# A nanobody against a bacterial helix-turn-helix protein

The target is a bacterial protein containing a cro/C1-type helix-turn-helix domain. Its site combines an N-terminal loop with two helical stretches, mixing hydrophobic and acidic side chains. The binder is a 120-residue nanobody.

Target sequence: MKSLPNIHPGEVLLEEFIVPLGISQNALARATGVPPRRINEIVLGKRSVTADTAVRLAAALGTSERFWLGLQADYDLEEAHRALGPAVDRIARIAA

Starting nanobody: EVQLVESGGGLVQPGGSLRLSCTTSTSLSSFHAVGWYRQAPGKQRELVASIYSRGWTLYADSMKGRFTISRDNARNTVFLEMNNLTTEDTAVYYCNAKVLRRGQRARNYWGQGTQVTVSS

Modelled complex:
């Protein structure tokens, strides 16, 4: 099996909550008090989960807030590493 | 072929504890998440707990504080420690492993299930 793809928190939102609960994205948007476009863009991986969204999702879905922020941070770090590639190795440590 | 093998189920009295184990045939790093679901007779399968590949845990609200998910990557094993069990925890417990795929439904792998019965 090949290495795992980098998965946006929106995919987790879809697969662990939206689909199993049988709710629409519009219903989740109403429950969290956000525009439906925000939920849709997160599910599609086009929008980051901010602290505001993490608090709202945690309240509506019964998760910790850090679950969402942790997934987002891990996603962002992996994307940054992929984009930089070997250039990171050329960054010199700042000498004291 | 991915295989998941559960063990540790059984009969326990209310207030008791059990530890479930799930051993995967491939490395735990092959999956985005490994966790536990349960299904009581006449009810829908529900999430109990899941651990994501980087260590982030997810618990169903009603299980938080009583159940603990953990893993041993060297042995390809995920554990569920269940404390203060009640008759409402009686169910078949299934190990689940997920590979998430952008723009597609997740691939789910399931074990055969292990029965947990809480009865006086």
């Amino acid at each position: 099996m090949k290495s795992l793809p980098n998965i946006h928190p929106g995919e987790v939102l879809l697969e662990e909550f939206i689909v199993p609960l049988g709710i629409s994205q519009n219903a989740l948007a109403r429950a969290t008090g956000v525009p439906p476009r925000r939920i849709n863009e997160i599910v599609l991986g086009k929008r980051s989960v901010t602290a505001d969204t993490a608090v709202r999702l945690a309240a509506a879905l019964g998760t910790s807030e850090r679950f969402w922020l942790g997934l987002q941070a891990d996603y962002d770090l992996e994307e940054a590493h992929r984009a930089l590639g070997p250039a990171v190795d050329r960054i010199a440590r700042i000498a004291a | 072929e991915v295989q998941l093998v559960e063990s540790g189920g059984g009969l326990v009295q209310p207030g008791g504890s059990l530890r479930l184990s799930c051993t995967t045939s491939t490395s735990l790093s092959s999956f985005h998440a490994v966790g536990w679901y349960r299904q009581a007779p006449g009810k829908q399968r529900e999430l109990v707990a899941s651990i994501y590949s980087r260590g982030w845990t997810l618990y169903a609200d009603s299980m938080k504080g009583r159940f603990t998910i953990s893993r041993d990557n060297a042995r390809n094993t995920v554990f569920l420690e269940m404390n203060n069990l009640t008759t409402e925890d009686t169910a078949v417990y299934y190990c689940n492993a997920k590979v998430l795929r952008r723009g597609q439904r997740a691939r789910n792998y399931w074990g055969q299930g292990t029965q947990v019965t809480v009865s006086s």

Numbering runs sequentially along each chain rather than following an antibody scheme. All structures and binding changes here are computed, not measured. Each design makes replacements in the nanobody and is compared with the template, the best design so far.

## The binding loops across the site

If you change serine 30 to arginine and tyrosine 52 to threonine, predicted binding goes down sharply. The complex cannot be placed reliably. In the template, Ser30 of CDR1 only grazes target Leu4, whereas Tyr52 of CDR2 lies against target Val12, Glu16 and Phe67 and hydrogen-bonds to Glu16. Threonine probably lacks that reach, though the arginine may share the blame.

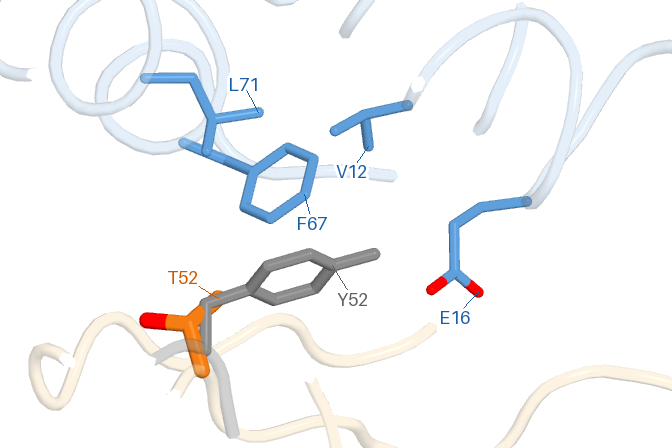
Tyrosine 52 to threonine, with the old side chain gray, the new one orange, and target Val12, Glu16, Phe67 and Leu71 blue. Here and below, any dashes link polar atoms that lie close in one sampled model; the description keeps to bonds found in a majority of the models.

Changing tyrosine 109 to phenylalanine gives no change in computed affinity. Neither ring makes lasting contact with the target from this end of CDR3, so the hydroxyl seems dispensable. The template stays.

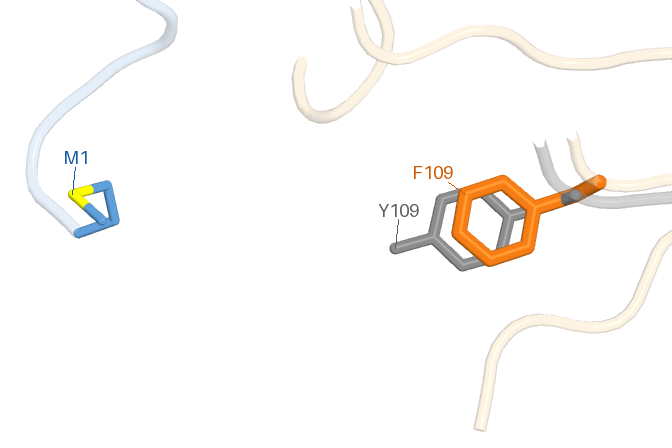
Tyrosine 109 to phenylalanine, with target Met1.

What leucine 100 to valine does to predicted binding is reduce it greatly. The CDR3 leucine rests on target Ile7, Val12 and Glu15, and with valine no dependable pose emerges. Both residues are hydrophobic, so the likely problem is that the shorter valine cannot reach that surface.

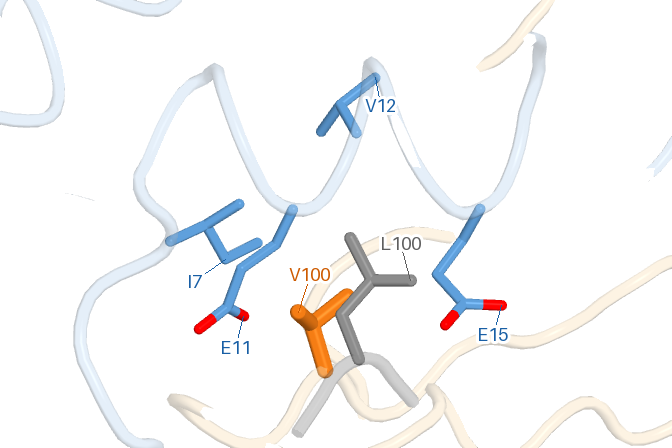
Leucine 100 to valine, with target Ile7, Glu11, Val12 and Glu15.

With leucine 100 to aspartate and arginine 105 to lysine, the modelled hold on the target is far looser. The pose is again uncertain. Aspartate would bring a negative charge against hydrophobic residues and close to target Glu15, which seems the greater liability. Lysine keeps the charge that Arg105 uses in its salt bridge to Glu15, but its own effect is not isolated.

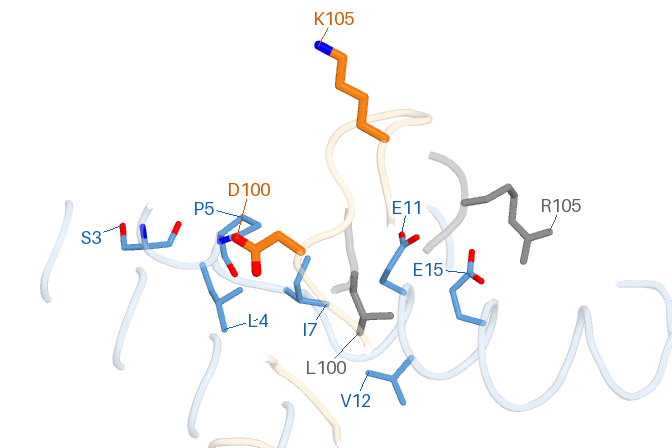
Leucine 100 to aspartate and arginine 105 to lysine, laid onto the template's pose, with target residues including Ile7, Val12 and Glu15.

Introducing tryptophan 56 to tyrosine and arginine 105 to histidine lowers predicted affinity. Trp56 of CDR2 covers target Arg66, Phe67 and Gly70 and hydrogen-bonds to Asp74. The smaller tyrosine gives up Arg66, leans on Asp74 and bonds to the Gly70 backbone instead. Histidine, shorter than arginine and mostly uncharged, loses the salt bridge to target Glu15, while binder Arg102 loses its hydrogen bond to the target's Leu44 backbone. Either replacement could be responsible.

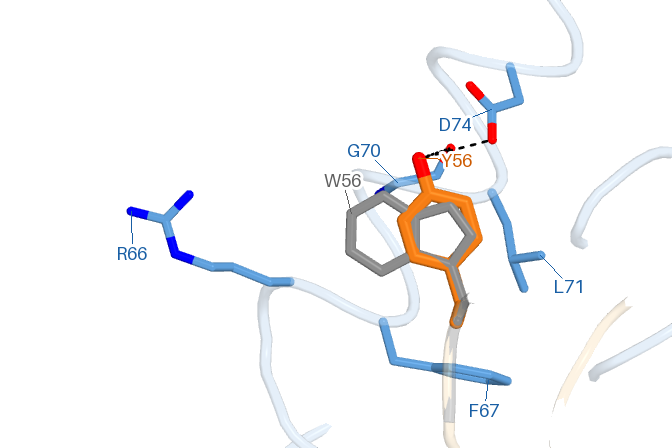
Tryptophan 56 to tyrosine, with target Arg66, Phe67, Gly70, Leu71 and Asp74.

After histidine 32 to tyrosine and arginine 102 to proline, predicted binding is much worse than the template's. No convincing pose remains. His32 of CDR1 sits against target Leu4, Pro5 and Ile7 and hydrogen-bonds to the Pro5 backbone, a fit that a longer tyrosine may spoil. Proline cannot supply Arg102's bond to target Leu44 and may also distort CDR3.

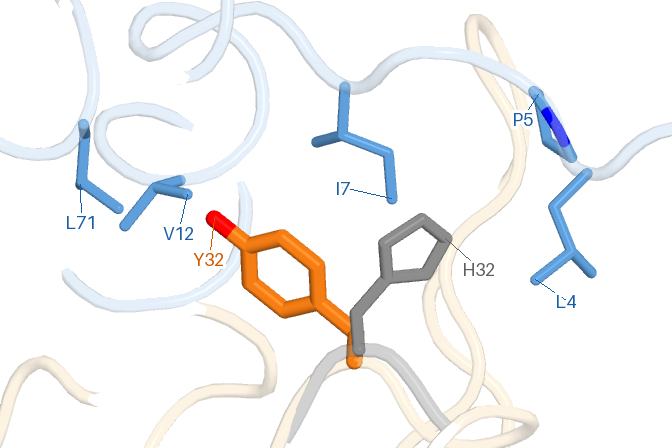
Histidine 32 to tyrosine, with target residues including Leu4, Pro5 and Ile7.

If you change lysine 98 to arginine and valine 99 to arginine, expected binding drops steeply. In the template, Lys98 lies against target Glu16 and Val99 brushes target Leu4. Extra positive charge might seem to suit an acidic site, but two bulky arginines may crowd the base of CDR3. The pose is too uncertain to say, and the starting design remains the template.

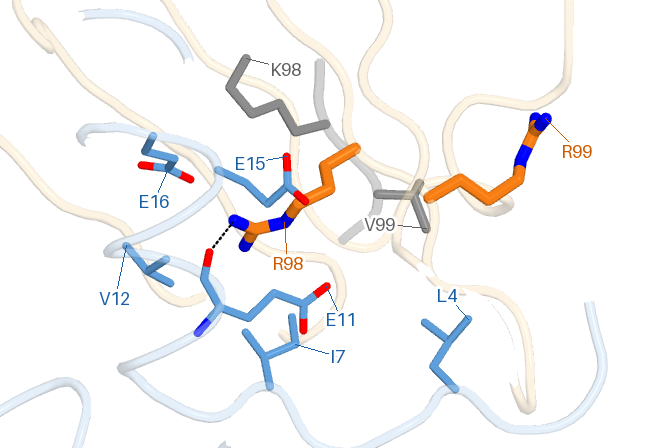
Lysine 98 to arginine and valine 99 to arginine, with target residues including Leu4, Glu15 and Glu16.

## CDR3 and the target's N-terminal region

Leucine 100 to phenylalanine yields a gain in computed affinity. The ring keeps leucine's contacts with target Ile7, Val12 and Glu15 and extends to Glu11 and Glu16. Binder Lys98 now forms a salt bridge with Glu16, while Tyr52 no longer packs against that glutamate. Taken with the valine result, this suggests a surface that rewards a larger hydrophobic side chain. This design becomes the template.

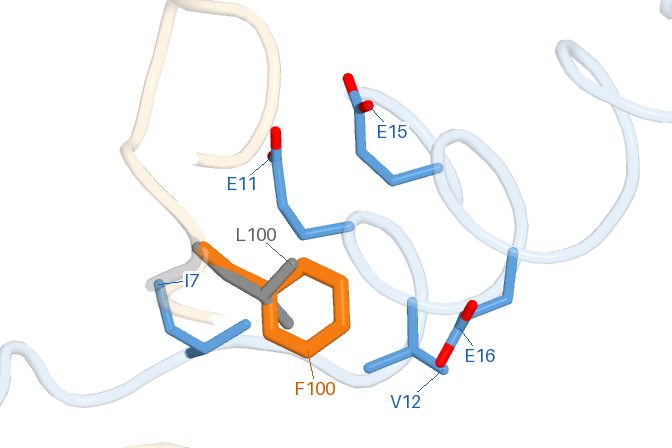
Leucine 100 to phenylalanine, with target Ile7, Glu11, Val12, Glu15 and Glu16.

Valine 99 to isoleucine with glutamine 104 to lysine does essentially nothing to predicted binding. Isoleucine rests on target Leu4, as valine does in this template. Lys104 only skims target Glu15, forming no salt bridge, and the backbone of binder Ala106 loses its hydrogen bond to that residue. Neither replacement is kept from this design.

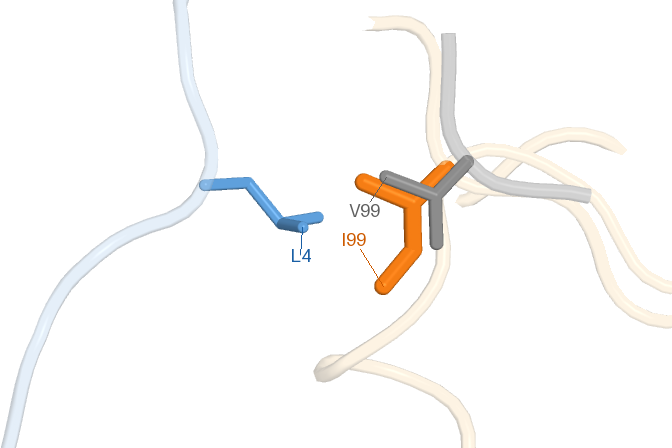
Valine 99 to isoleucine, with target Leu4.

With valine 99 to isoleucine and asparagine 108 to histidine, the modelled hold is firmer than the template's. The contacts do not explain why. Ile99 still meets target Leu4, position 108 has no persistent target contact before or after, and framework Tyr37 loses its hydrogen bond to target Glu16. Since the same isoleucine brings no gain alongside Lys104, neither replacement can take sole credit. Both pass into the new template.

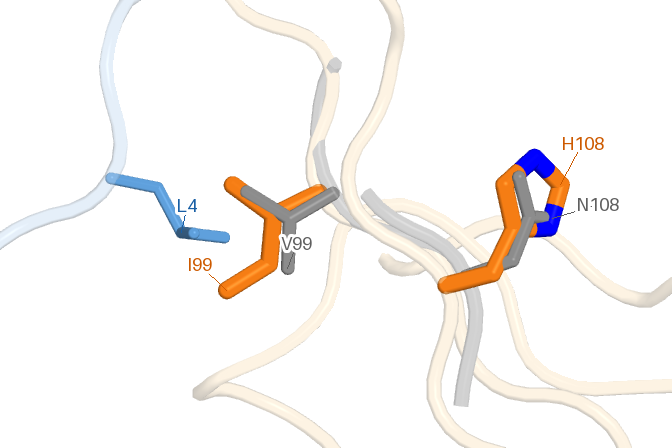
Valine 99 to isoleucine and asparagine 108 to histidine, with target Leu4.

Introducing arginine 54 to aspartate and arginine 105 to tyrosine lowers predicted affinity drastically. No trustworthy pose is found. Arg54 of CDR2 lies against target Asp74, where an aspartate would probably be repelled, and tyrosine cannot reproduce Arg105's salt bridge to target Glu15. Together they remove positive charge from two acidic parts of the site.

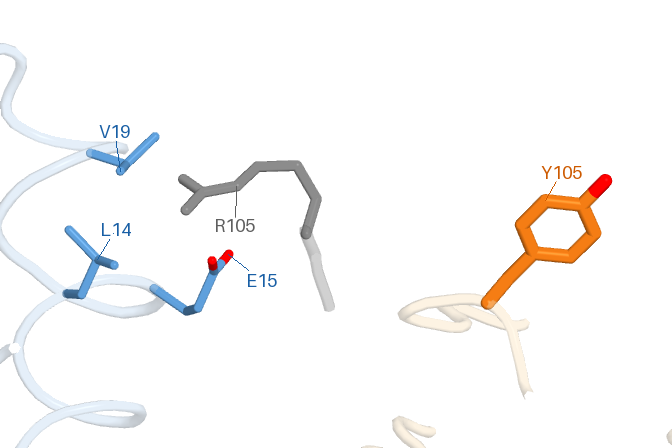
Arginine 105 to tyrosine, laid onto the template's pose, with target Leu14, Glu15 and Val19.

After arginine 101 to tyrosine and arginine 105 to tyrosine, computed binding is worse than the template's. Tyr101 trades a glancing contact with target Glu11 for packing against Pro5. Tyr105, however, hardly reaches target Glu15, and binder Phe100 loses contact with target Glu16. The missing salt bridge is a plausible cause, as with histidine at 105, although that position is never changed alone.

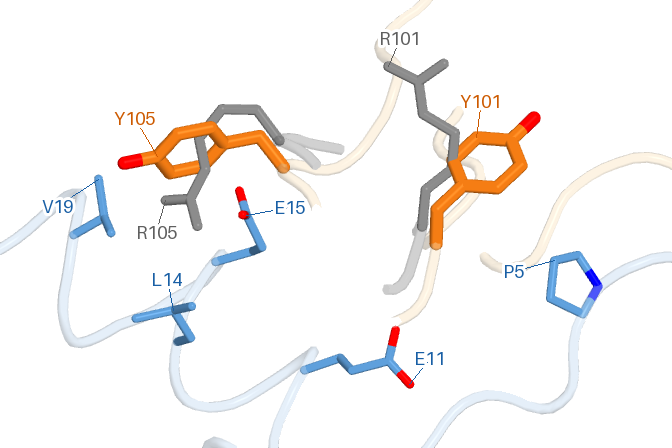
Arginine 105 to tyrosine and arginine 101 to tyrosine, with target residues including Pro5, Glu11 and Glu15.

If you change glycine 103 to tyrosine, predicted binding stays put. The glycine just brushes target Glu11, and the tyrosine finds no stable partner, presumably facing solvent. The template is unchanged.

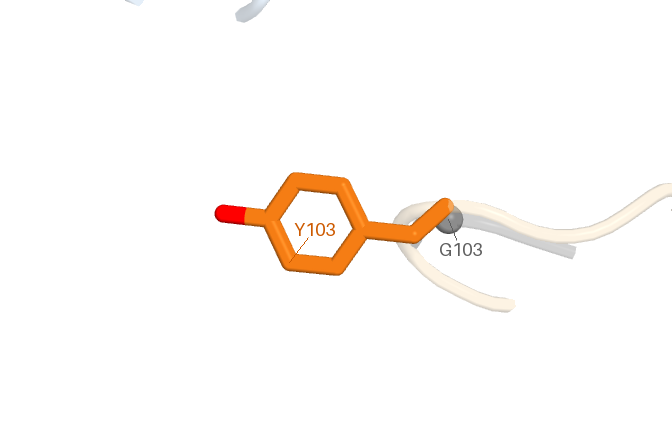
Glycine 103 to tyrosine, with no target residue close enough to be drawn.

## CDR2 and CDR3 around the target's glutamates

Tyrosine 52 to phenylalanine brings a loss in computed affinity. The ring still lies on target Val12 and Phe67, but contact with Leu71 goes, along with the hydroxyl's hydrogen bond to Glu16. A new backbone hydrogen bond from binder Arg102 to target Glu11 apparently does not compensate. Glu16 seems to need a polar partner here.

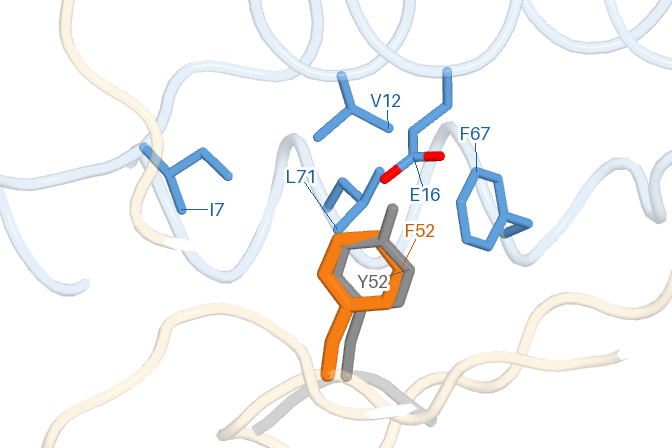
Tyrosine 52 to phenylalanine, with target Ile7, Val12, Glu16, Phe67 and Leu71.

Arginine 102 to serine with alanine 106 to leucine does essentially nothing to expected binding. Position 102 only grazes target Glu11 either way. Leu106 keeps alanine's packing against target Glu15 but not its backbone hydrogen bond, and binder Trp56 loses contact with target Phe67. The larger leucine may offset those losses, but the template stays.

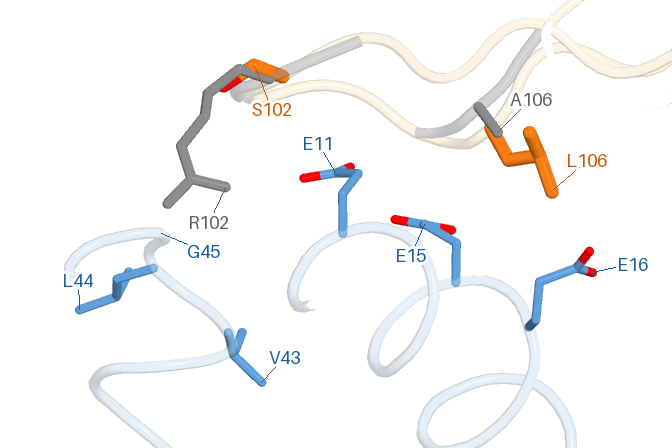
Alanine 106 to leucine and arginine 102 to serine, with target residues including Glu11, Glu15 and Leu44.

With phenylalanine 100 to threonine and arginine 102 to serine, the predicted hold is much looser. The nanobody shifts, and neither new side chain keeps a steady contact. Binder His32 loses its packing on target Leu4 and its bond to the Pro5 backbone, while binder Tyr37 and Leu58 engage target Glu16 in place of Lys98. Because Ser102 is tolerated alongside Leu106, the likelier cause is the small threonine vacating target Ile7 and Val12.

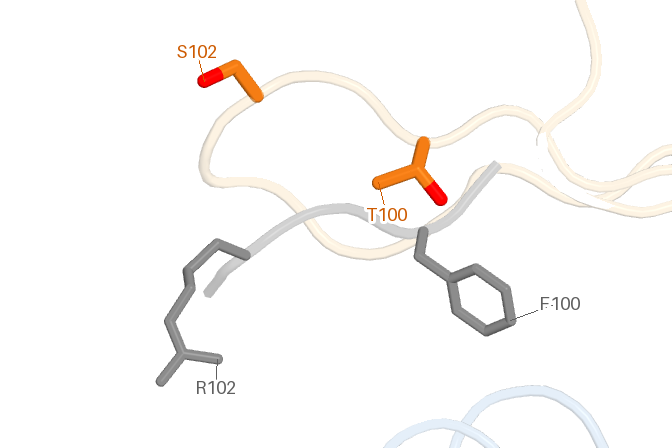
Phenylalanine 100 to threonine and arginine 102 to serine, with the old binder laid onto the new pose and no target residue close enough to be drawn.

Introducing tyrosine 52 to isoleucine and tyrosine 59 to arginine keeps predicted affinity about level. Ile52 packs against target Val12, Glu16 and Phe67 but cannot hydrogen-bond through its side chain. Binder Ser50 now bonds to Glu16 instead, and binder Leu47 settles against target Glu16 and Pro20, which may explain why losing the hydroxyl costs less than with phenylalanine. Arg59 gives up tyrosine's faint contact with target Gly62, and its contribution is unknown. The template stands.

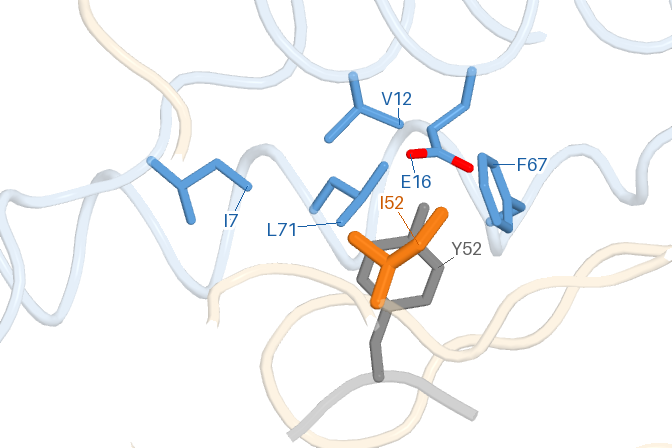
Tyrosine 52 to isoleucine, with target Ile7, Val12, Glu16, Phe67 and Leu71.

## The whole interface

The best design carries valine 99 to isoleucine, leucine 100 to phenylalanine and asparagine 108 to histidine. It is predicted to bind far better than the starting nanobody, and its interface is modelled with confidence.

Final sequence: EVQLVESGGGLVQPGGSLRLSCTTSTSLSSFHAVGWYRQAPGKQRELVASIYSRGWTLYADSMKGRFTISRDNARNTVFLEMNNLTTEDTAVYYCNAKIFRRGQRARHYWGQGTQVTVSS

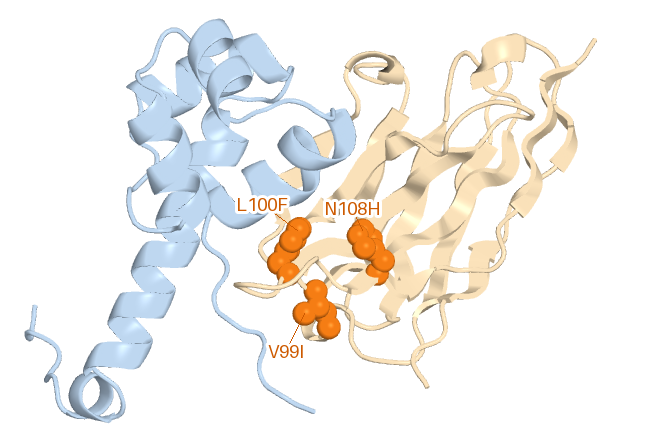
The final complex, with the target pale blue, the binder pale orange and the side chains that differ from the start as orange spheres.

For this target, the predictions favor a large hydrophobic residue at binder position 100, covering target Ile7 and Val12, with phenylalanine the best of those tried. They favor a nonpolar surface at 52 against target Val12 and Phe67, together with a hydrogen-bond donor for Glu16, supplied by Tyr52 or perhaps a neighbor.

With less certainty, because the replacements come in pairs, they favor Lys98 and Arg105 as positive partners for target Glu16 and Glu15, and Arg54 beside target Asp74. The same holds for His32 and Ile99 against the target's N-terminal loop, and for Trp56, which covers target Phe67 alongside the untested Leu58. His108 accompanies a predicted gain without an evident contact.

The predictions argue against small or acidic residues at 100, leaving target Glu16 without a donor near 52, and stripping positive charge from beside the target's carboxylates. Added bulk at 103, which has little contact with the target, brings no predicted benefit.